Side-chain replacements in a minibinder against an HNH endonuclease

A serine in a short loop between two strands of the target, an HNH endonuclease, sat at the middle of the binding site, where both helices of a 77-residue minibinder and the loop joining them converged. To one side lay a strand rich in isoleucine and alanine, and to the other a helix bearing tyrosine, glutamine and arginine. Nothing was measured at the bench: all structures and effects on binding came from computation.

Target sequence: MSYTERYGRQTVAIRSNGVCERCDAGRATDWSHRKARGQQGSWEPSNGLGLCRGCHAWAHAHPKAATVLGIFISAHDMRPPEEIPVVTRHGRVYLLNSGAIIAAEPTLTDLPTDIRHALEEITPPWSNR

Starting binder: MKIIKILLKIFKIIKKILEKILKILDKEPEKFPGKDDDDDDDNKKFLKIQKLYHKVSLASIKVNKVINKLEKIEKKS

Here is the predicted structure of the unmutated complex.
């Protein structure tokens, strides 16, 4: 099973509607891979996030926090990306390869302490208006 | 009054139904049109399906937010 670059880009473009899927403020200029290693599955939509430059740079500067949020997926995590939740502008969700979004539990309001701390590390600078 | 508990049960059922619908396409990913880059008509048809599924996804997220609001109201009362 493989997904083409065209399909991956199309699906994330629909899902993001051009707006960063993490901060909901910047333009989604970067197709960020959640799992760094990618061959045939590197373009699967569940492995991609449309991020602005600021959120993408933040994730690479804070990889432990990004992994807690699900923005990155550890190479040692053998689950497929659609089974690993990620914290997005829609809250904590699962991303399916069809482009569908399913709410994950706990929601943002009931997040474990480690996830709340990760959100505090990334929230204020780009919401500065 | 127990109206909030009834509403919670109804919305949780709706959430389960919406999530089952959203998972239908992913059961057979080999049938996704558009894996062949030279068929623009098939890609257009699948794009319409993806946009519909995106709307259903947003609806399921809104239903989940309503559930969370109702749970908070129940706790206050």
């Amino acid at each position: 099973m493989s997904y083409t670059e065209r399909y991956g880009r199309q699906t994330v473009a629909i899902r993001s509607n051009g707006v960063c899927e993490r901060c909901d403020a910047g333009r989604a200029t970067d197709w960020s891979h959640r799992k760094a290693r990618g061959q045939q599955g590197s373009w699967e939509p569940s492995n991609g996030l449309g991020l602005c430059r600021g959120c993408h740079a933040w994730a690479h500067a804070h990889p432990k926090a990004a992994t807690v949020l699900g923005i990155f997926i550890s190479a040692h995590d053998m689950r497929p990306p659609e089974e690993i939740p990620v914290v997005t502008r829609h809250g904590r969700v699962y991303l399916l390869n069809s482009g569908a979004i399913i709410a994950a539990e706990p929601t943002l309001t009931d997040l474990p302490t480690d996830i709340r701390h990760a959100l505090e590390e990334i929230t204020p600078p780009w919401s500065n208006r | 009054m127990k109206i909030i508990k009834i509403l919670l049960k109804i919305f949780k059922i709706i959430k389960k139904i919406l999530e089952k619908i959203l998972k239908i396409l992913d059961k057979e990913p080999e049938k996704f049109p558009g894996k062949d880059d030279d068929d623009d008509d098939d890609n257009k048809k699948f794009l319409k399906i993806q946009k519909l599924y995106h709307k259903v996804s947003l609806a399921s997220i809104k239903v989940n937010k309503v559930i969370n609001k109702l749970e908070k109201i129940e706790k206050k009362s």

Each mutant carried one replacement in the binder and was compared with the reference, the best design up to that point.

Mutant 1. The replacement was P to A at position 33, in the binder's loop, where the proline had no persistent contact with the target. The modelled interaction got weaker. The alanine settled against target Y3 and Y7, but binder D40 lost its salt bridge to target R6, and binder Q50 its hydrogen bond to the backbone of target S98. Proline restricts the backbone, so it may have held the loop in a shape that supported those bonds. The starting design remained the reference.

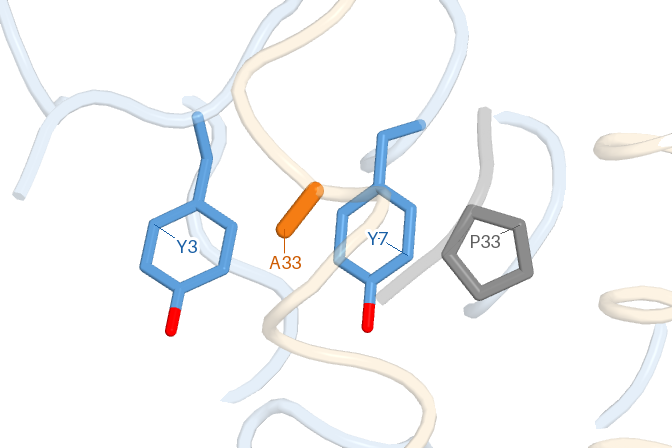
P to A at position 33 near target Y3 and Y7, with the earlier binder laid onto the new pose, the old side chain in gray, the new one in orange and target residues in blue. The close-ups each come from a single predicted structure, whose polar contacts are dashed; some don't hold up in repeat predictions, and the text doesn't count them.

Mutant 2. In the binder's first helix, a leucine resting on target A100 and I102 was changed, L to M at position 22. This was predicted to weaken binding greatly, and the mutant could not be placed on the target with confidence. Methionine is also hydrophobic, but it is longer, unbranched and more flexible, which suggested that this patch of strand needed leucine's shape as well as its nonpolar character. The leucine stayed.

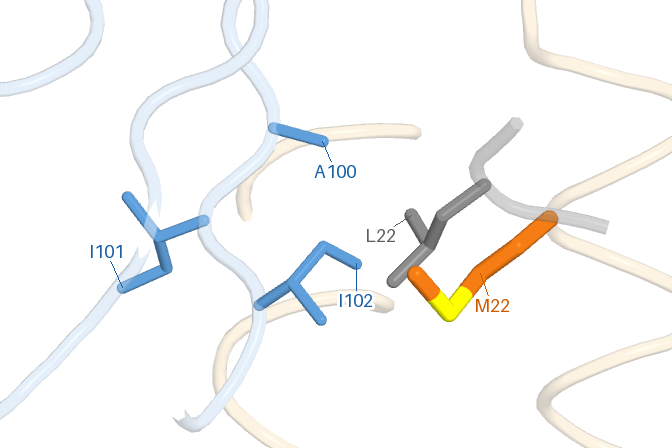
L to M at position 22, with target A100, I101 and I102.

Mutant 3. S to Y at position 57, in the second helix, replaced a serine that lay against target I101 and hydrogen-bonded to its backbone. The mutant came out far behind in the prediction, with no reliable bound arrangement. A serine can reach a strand's backbone only at close range, so there was probably little room for an aromatic ring, and the tyrosine hydroxyl would have projected too far to make the same bond. The replacement was dropped.

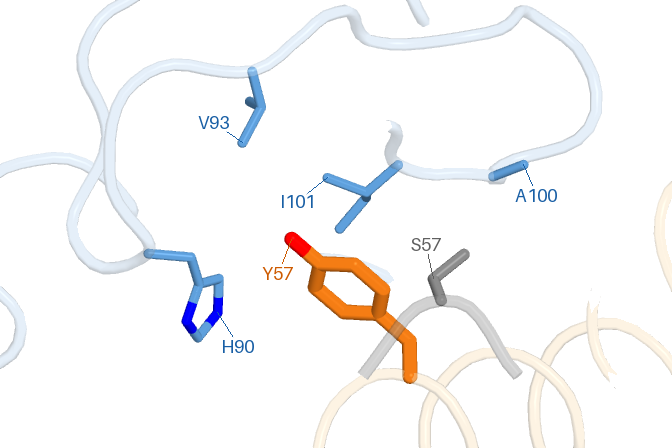
S to Y at position 57, with target H90, V93, A100 and I101.

Mutant 4. The loop phenylalanine that touched target Y3, Y7 and S98 was exchanged, F to V at position 32. The predicted effect was strongly negative. Valine kept no lasting hold on the target, and both the salt bridge from binder D40 to target R6 and the hydrogen bond from binder Q50 to target Q10 disappeared. The short side chain apparently could not span the space between the target's tyrosines and its serine loop as the ring had. The reference was unchanged.

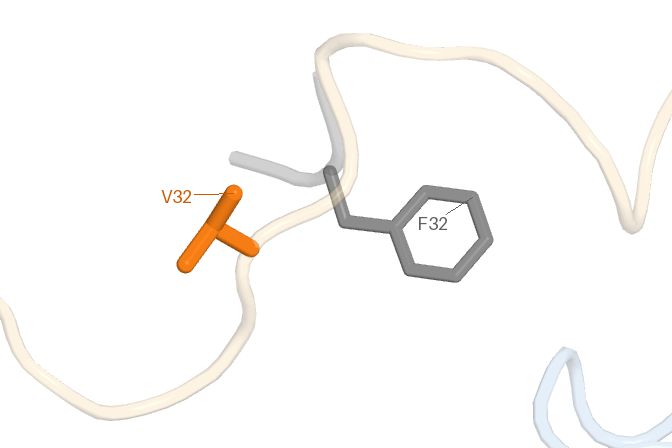
F to V at position 32, with the earlier binder laid onto the new pose.

Mutant 5. F to L at position 46 altered a residue of the second helix that leaned on target Y7. Binding was predicted to weaken. Leucine still reached Y7, but binder Q50, a turn further along, lost its hydrogen bond to the backbone of target S98. A flat aromatic ring may have fitted the tyrosine better and so helped to position the helix. The phenylalanine was retained.

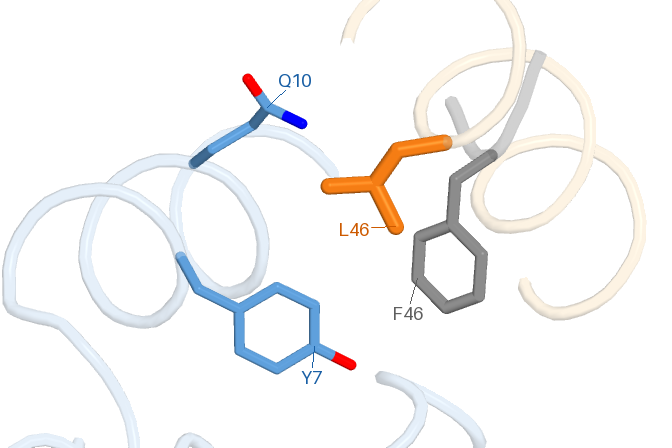
F to L at position 46, with target Y7 and Q10.

Mutant 6. The replacement was L to S at position 47, where the leucine of the second helix touched Q10 and I14 on the target's helix. The modelled interaction got stronger. Serine kept the contact with Q10, gave up the one with I14 and formed no new hydrogen bond to the target, so the contacts did not explain the gain. Possibly a small polar residue sat more comfortably beside the glutamine. This mutant became the reference, and S47 was carried forward.

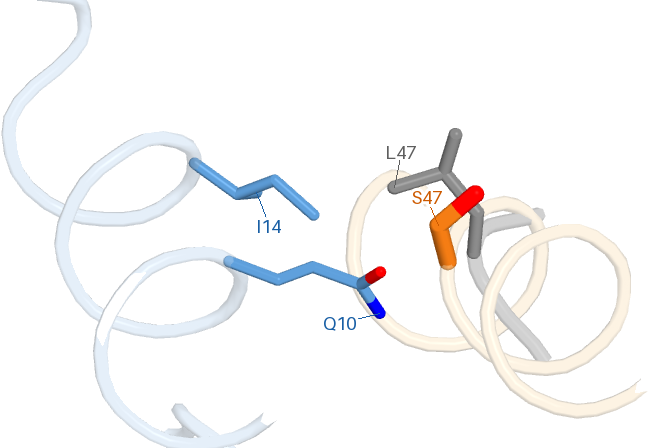
L to S at position 47, with target Q10 and I14.

Mutant 7. E to D at position 19, in the first helix, shortened a side chain that lay along target I102. The mutant came out behind in the prediction. Aspartate only grazed I102. The salt bridge from binder K15 to target E105 was lost too, as were the packing of binder D26 against target S98 and of binder S47 against target Q10. Since the charge was the same, the likely cause was the missing methylene group, which had helped glutamate reach the isoleucine. The replacement was not kept.

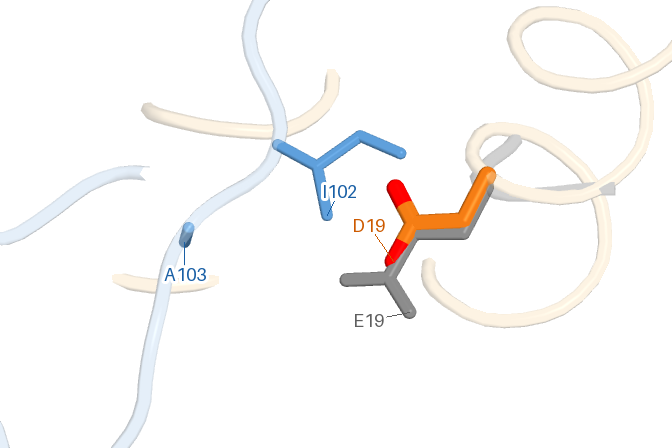
E to D at position 19, with target I102 and A103.

Mutant 8. A serine of the second helix that only brushed target I101 was lengthened, S to Q at position 60. This was predicted to strengthen binding. The glutamine formed a hydrogen bond to the backbone of target A103. An exposed strand offers backbone groups that can accept or donate such bonds, and the longer amide side chain appeared to cross a gap that serine could not. The design carrying both S47 and Q60 became the reference.

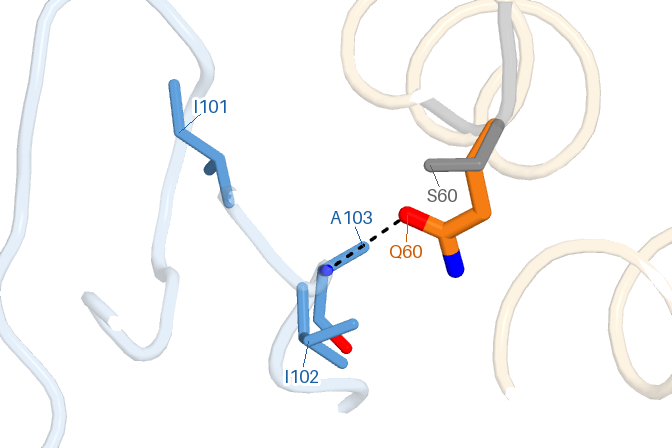
S to Q at position 60, with target I101, I102 and A103.

Mutant 9. Q to L at position 60 replaced the glutamine that had just been introduced, with its hydrogen bond to the backbone of target A103. The predicted effect was large and negative, and the model found no dependable placement for the binder. Leucine cannot hydrogen-bond through its side chain, but the earlier serine had also lacked this bond and had still allowed a complex. The additional problem was probably nonpolar bulk pressed against polar backbone groups. Q60 was kept.

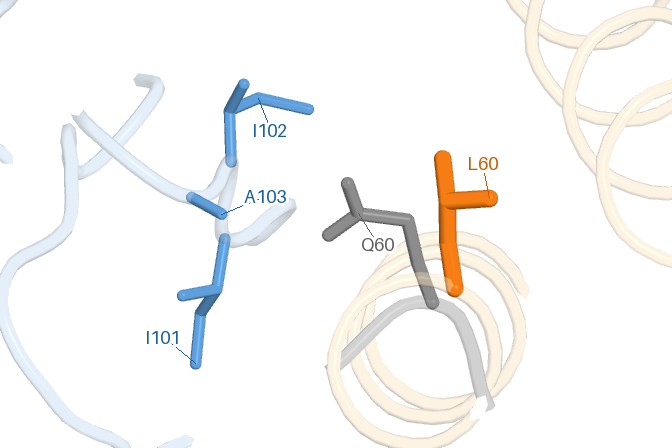
Q to L at position 60, with target I101, I102 and A103.

Mutant 10. In the second helix, a histidine lying against target R15 was replaced, H to D at position 54. The modelled interaction got much weaker, and the position of the binder became uncertain. An acid beside an arginine might have been expected to form a salt bridge, but no such pairing could be established. The histidine ring may have supplied a flat packing surface that the short, charged aspartate lacked. The reference stood.

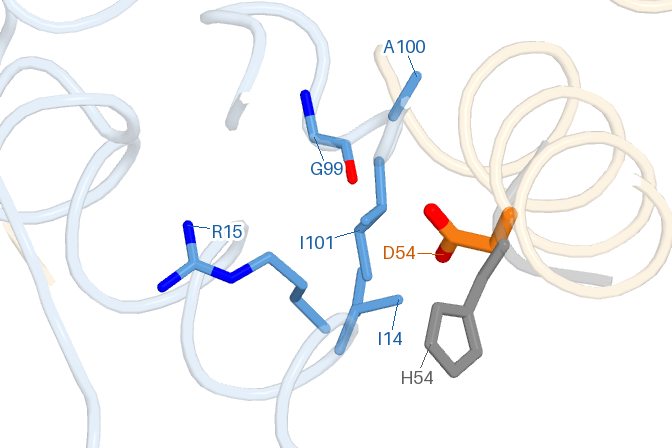
H to D at position 54, laid onto the earlier design's pose, with target I14, R15 and G99 to I101.

Mutant 11. E to R at position 19 reversed the charge of the first-helix residue that rested on target I102. Predicted binding was about the same. The arginine hydrogen-bonded to the backbone of target A103 in place of the I102 contact, while binder K23 came to lie on I102 and binder Q60 pressed against A103. These new contacts brought no net benefit. Taken with the aspartate mutant, this suggested that reach mattered more here than the sign of the charge. The reference kept its glutamate.

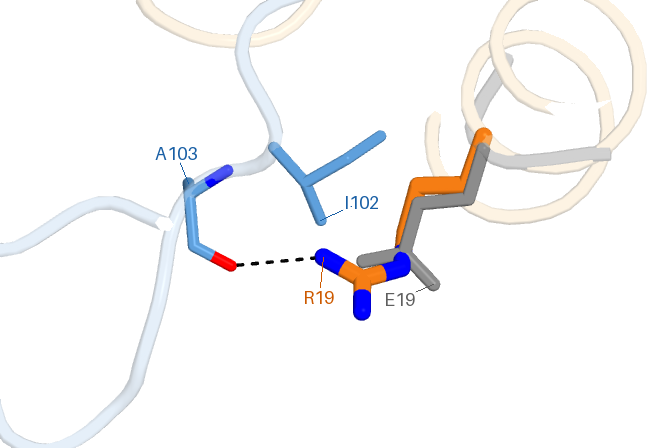
E to R at position 19, with target I102 and A103.

Mutant 12. The replacement was K to Y at position 51, where a lysine of the second helix lay across target I14. It was predicted to weaken binding severely, and no trustworthy complex emerged. Lysine can rest its flexible carbon chain on an isoleucine while turning its charge toward water. The rigid, wider tyrosine may have crowded the meeting of the two helices. It was discarded.

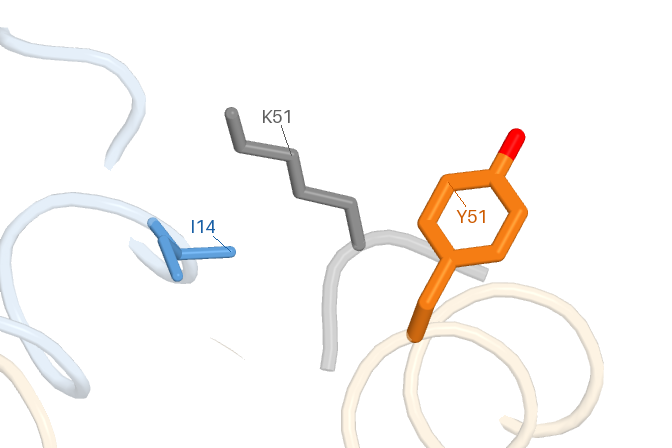
K to Y at position 51, laid onto the earlier design's pose, with target I14.

Mutant 13. L to S at position 25, in the first helix, changed a leucine that touched target S98. The predicted effect was negative. The new serine hydrogen-bonded to S98, and binder K23 and Y53 picked up contacts with target I102 and S98, respectively. However, binder D26 lost its packing and its hydrogen bond with the S98 side chain, and binder K51 came away from target I14. The new bond seemed to displace an existing one, at the cost of the leucine's nonpolar cover. L25 stayed in place.

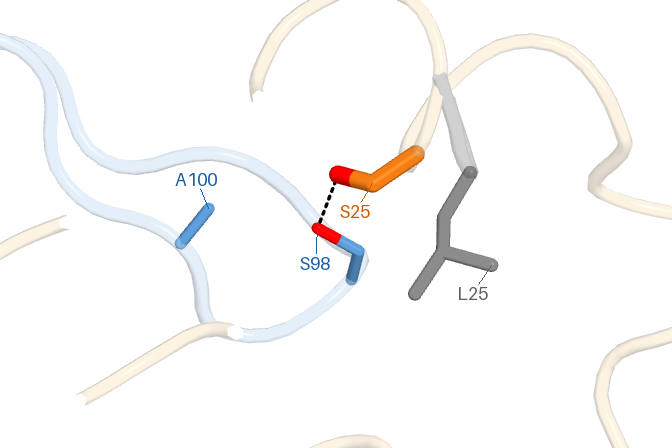
L to S at position 25, with target S98 and A100.

Mutant 14. The first-helix leucine on target A100 and I102 was replaced again, this time L to R at position 22. The mutant fell far behind in the prediction, and its binding geometry was left unresolved. Placing a charge on this nonpolar patch would likely be costly. Because uncharged methionine had also fared badly, the more general inference was that a longer, flexible side chain could not reproduce leucine's compact fit. The reference was retained.

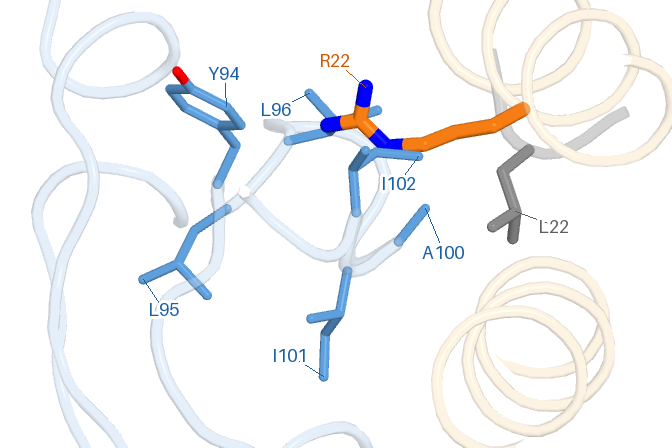
L to R at position 22, laid onto the earlier design's pose, with target Y94 to L96 and A100 to I102.

Mutant 15. N to S at position 43, early in the second helix, shortened an asparagine that touched target R6 and used its own backbone to hydrogen-bond to target Q10. The modelled interaction was essentially unchanged. Serine lost the R6 contact but preserved the backbone bond, which did not require a particular side chain. The asparagine's contact with R6 therefore seemed to contribute little. With nothing gained, N43 remained.

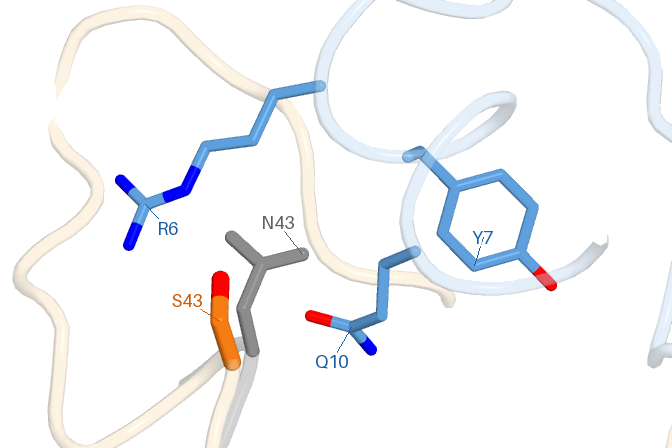
N to S at position 43, with target R6, Y7 and Q10.

Mutant 16. F to Y at position 32 added a hydroxyl to the loop ring, which in the reference touched target Y3, Y7, N97 and S98. The modelled interaction became weaker. Tyrosine kept all these contacts and added a hydrogen bond to the backbone of S98, but binder D26 lost its bond to the backbone of target N97 and its packing against S98. The hydroxyl probably intruded where D26 already engaged the target's loop. Together with the valine mutant, this pointed to an aromatic ring without a polar tip. F32 was kept.

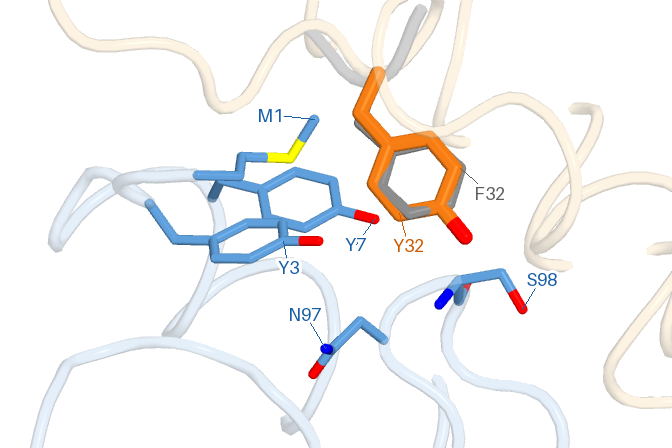
F to Y at position 32, with target M1, Y3, Y7, N97 and S98.

Mutant 17. The glutamine bonded to the backbone of target A103 was exchanged for an aromatic residue, Q to F at position 60. A large loss of binding was predicted, and the model could not settle on a docked position. As with leucine, the likely difficulty was a bulky nonpolar group facing backbone atoms that it could not hydrogen-bond to, even with isoleucines close by. The glutamine stayed.

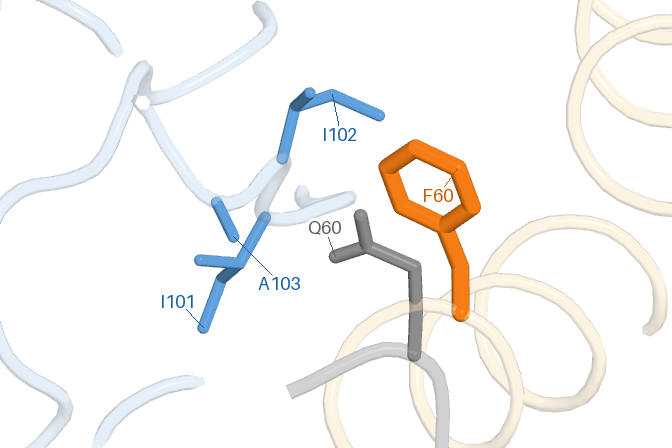
Q to F at position 60, laid onto the earlier design's pose, with target I101, I102 and A103.

Mutant 18. P to A at position 29 replaced a proline near the start of the binder's loop that rested on target M1. The mutant came out far behind in the prediction and had no well-defined place on the target. Losing the M1 contact alone seemed too little to explain this. The proline may also have set the turn out of the first helix, orienting binder D26 and F32 on either side of it. The replacement was not adopted.

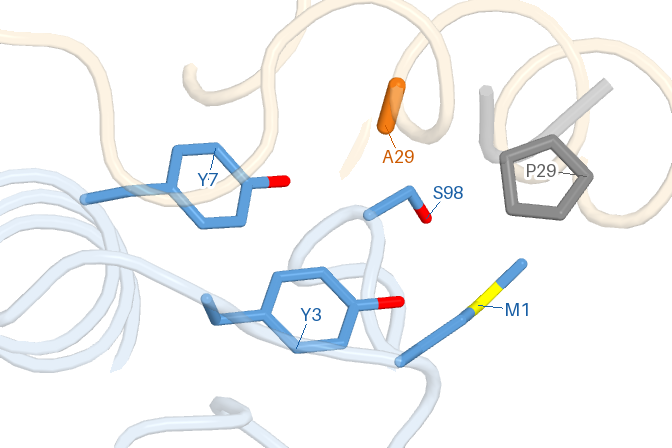
P to A at position 29, laid onto the earlier design's pose, with target M1, Y3, Y7 and S98.

The best design overall was mutant 8, which combined L to S at position 47 with S to Q at position 60. It came out ahead of the starting design in the prediction, and its interface was modelled with confidence.

Final binder: MKIIKILLKIFKIIKKILEKILKILDKEPEKFPGKDDDDDDDNKKFSKIQKLYHKVSLAQIKVNKVINKLEKIEKKS

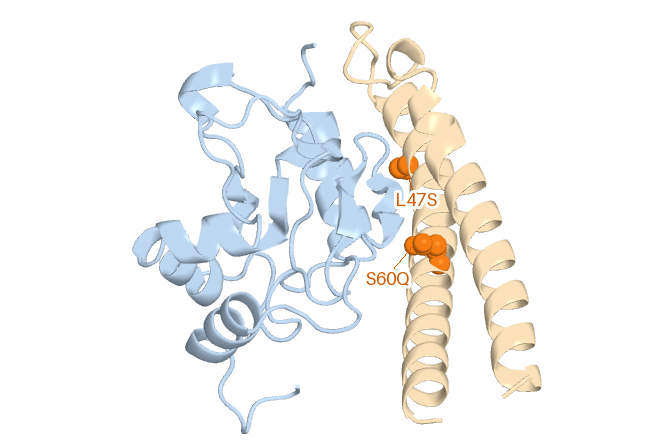
The whole final complex, with the target in pale blue, the binder in pale orange and the side chains that differ from the start as orange spheres.

Along the target's strand from A100 to A103, the predictions favored nonpolar packing against the side chains and polar partners for the backbone. Binder position 22 needed the compact shape of leucine, and position 19 a long side chain, with glutamate and arginine about equal. On the second helix they favored a small serine at 57 for the backbone of target I101 and a glutamine at 60 for that of A103.

Around target S98 and the tyrosines Y3 and Y7, the predictions favored leucine at binder position 25, phenylalanine at 32 and 46, and prolines at 29 and 33, which probably shaped the loop. Binder D26 and Q50 supplied hydrogen bonds in this region, while D40 and K15 paired with target R6 and E105. These residues were never replaced, but each lost a bond in at least one mutant predicted to bind more weakly. Against target Q10, I14 and R15, the preferred binder residues were serine at 47, lysine at 51 and histidine at 54, while position 43 accepted asparagine or serine.

The predictions disfavored aromatic bulk at binder positions 51 and 57, large nonpolar groups at 60, longer flexible chains at 22, and aspartate at 19 or 54. They also counted against adding a hydroxyl at 25 or 32, where a new hydrogen bond to target S98 came at the expense of bonds that binder D26 already made.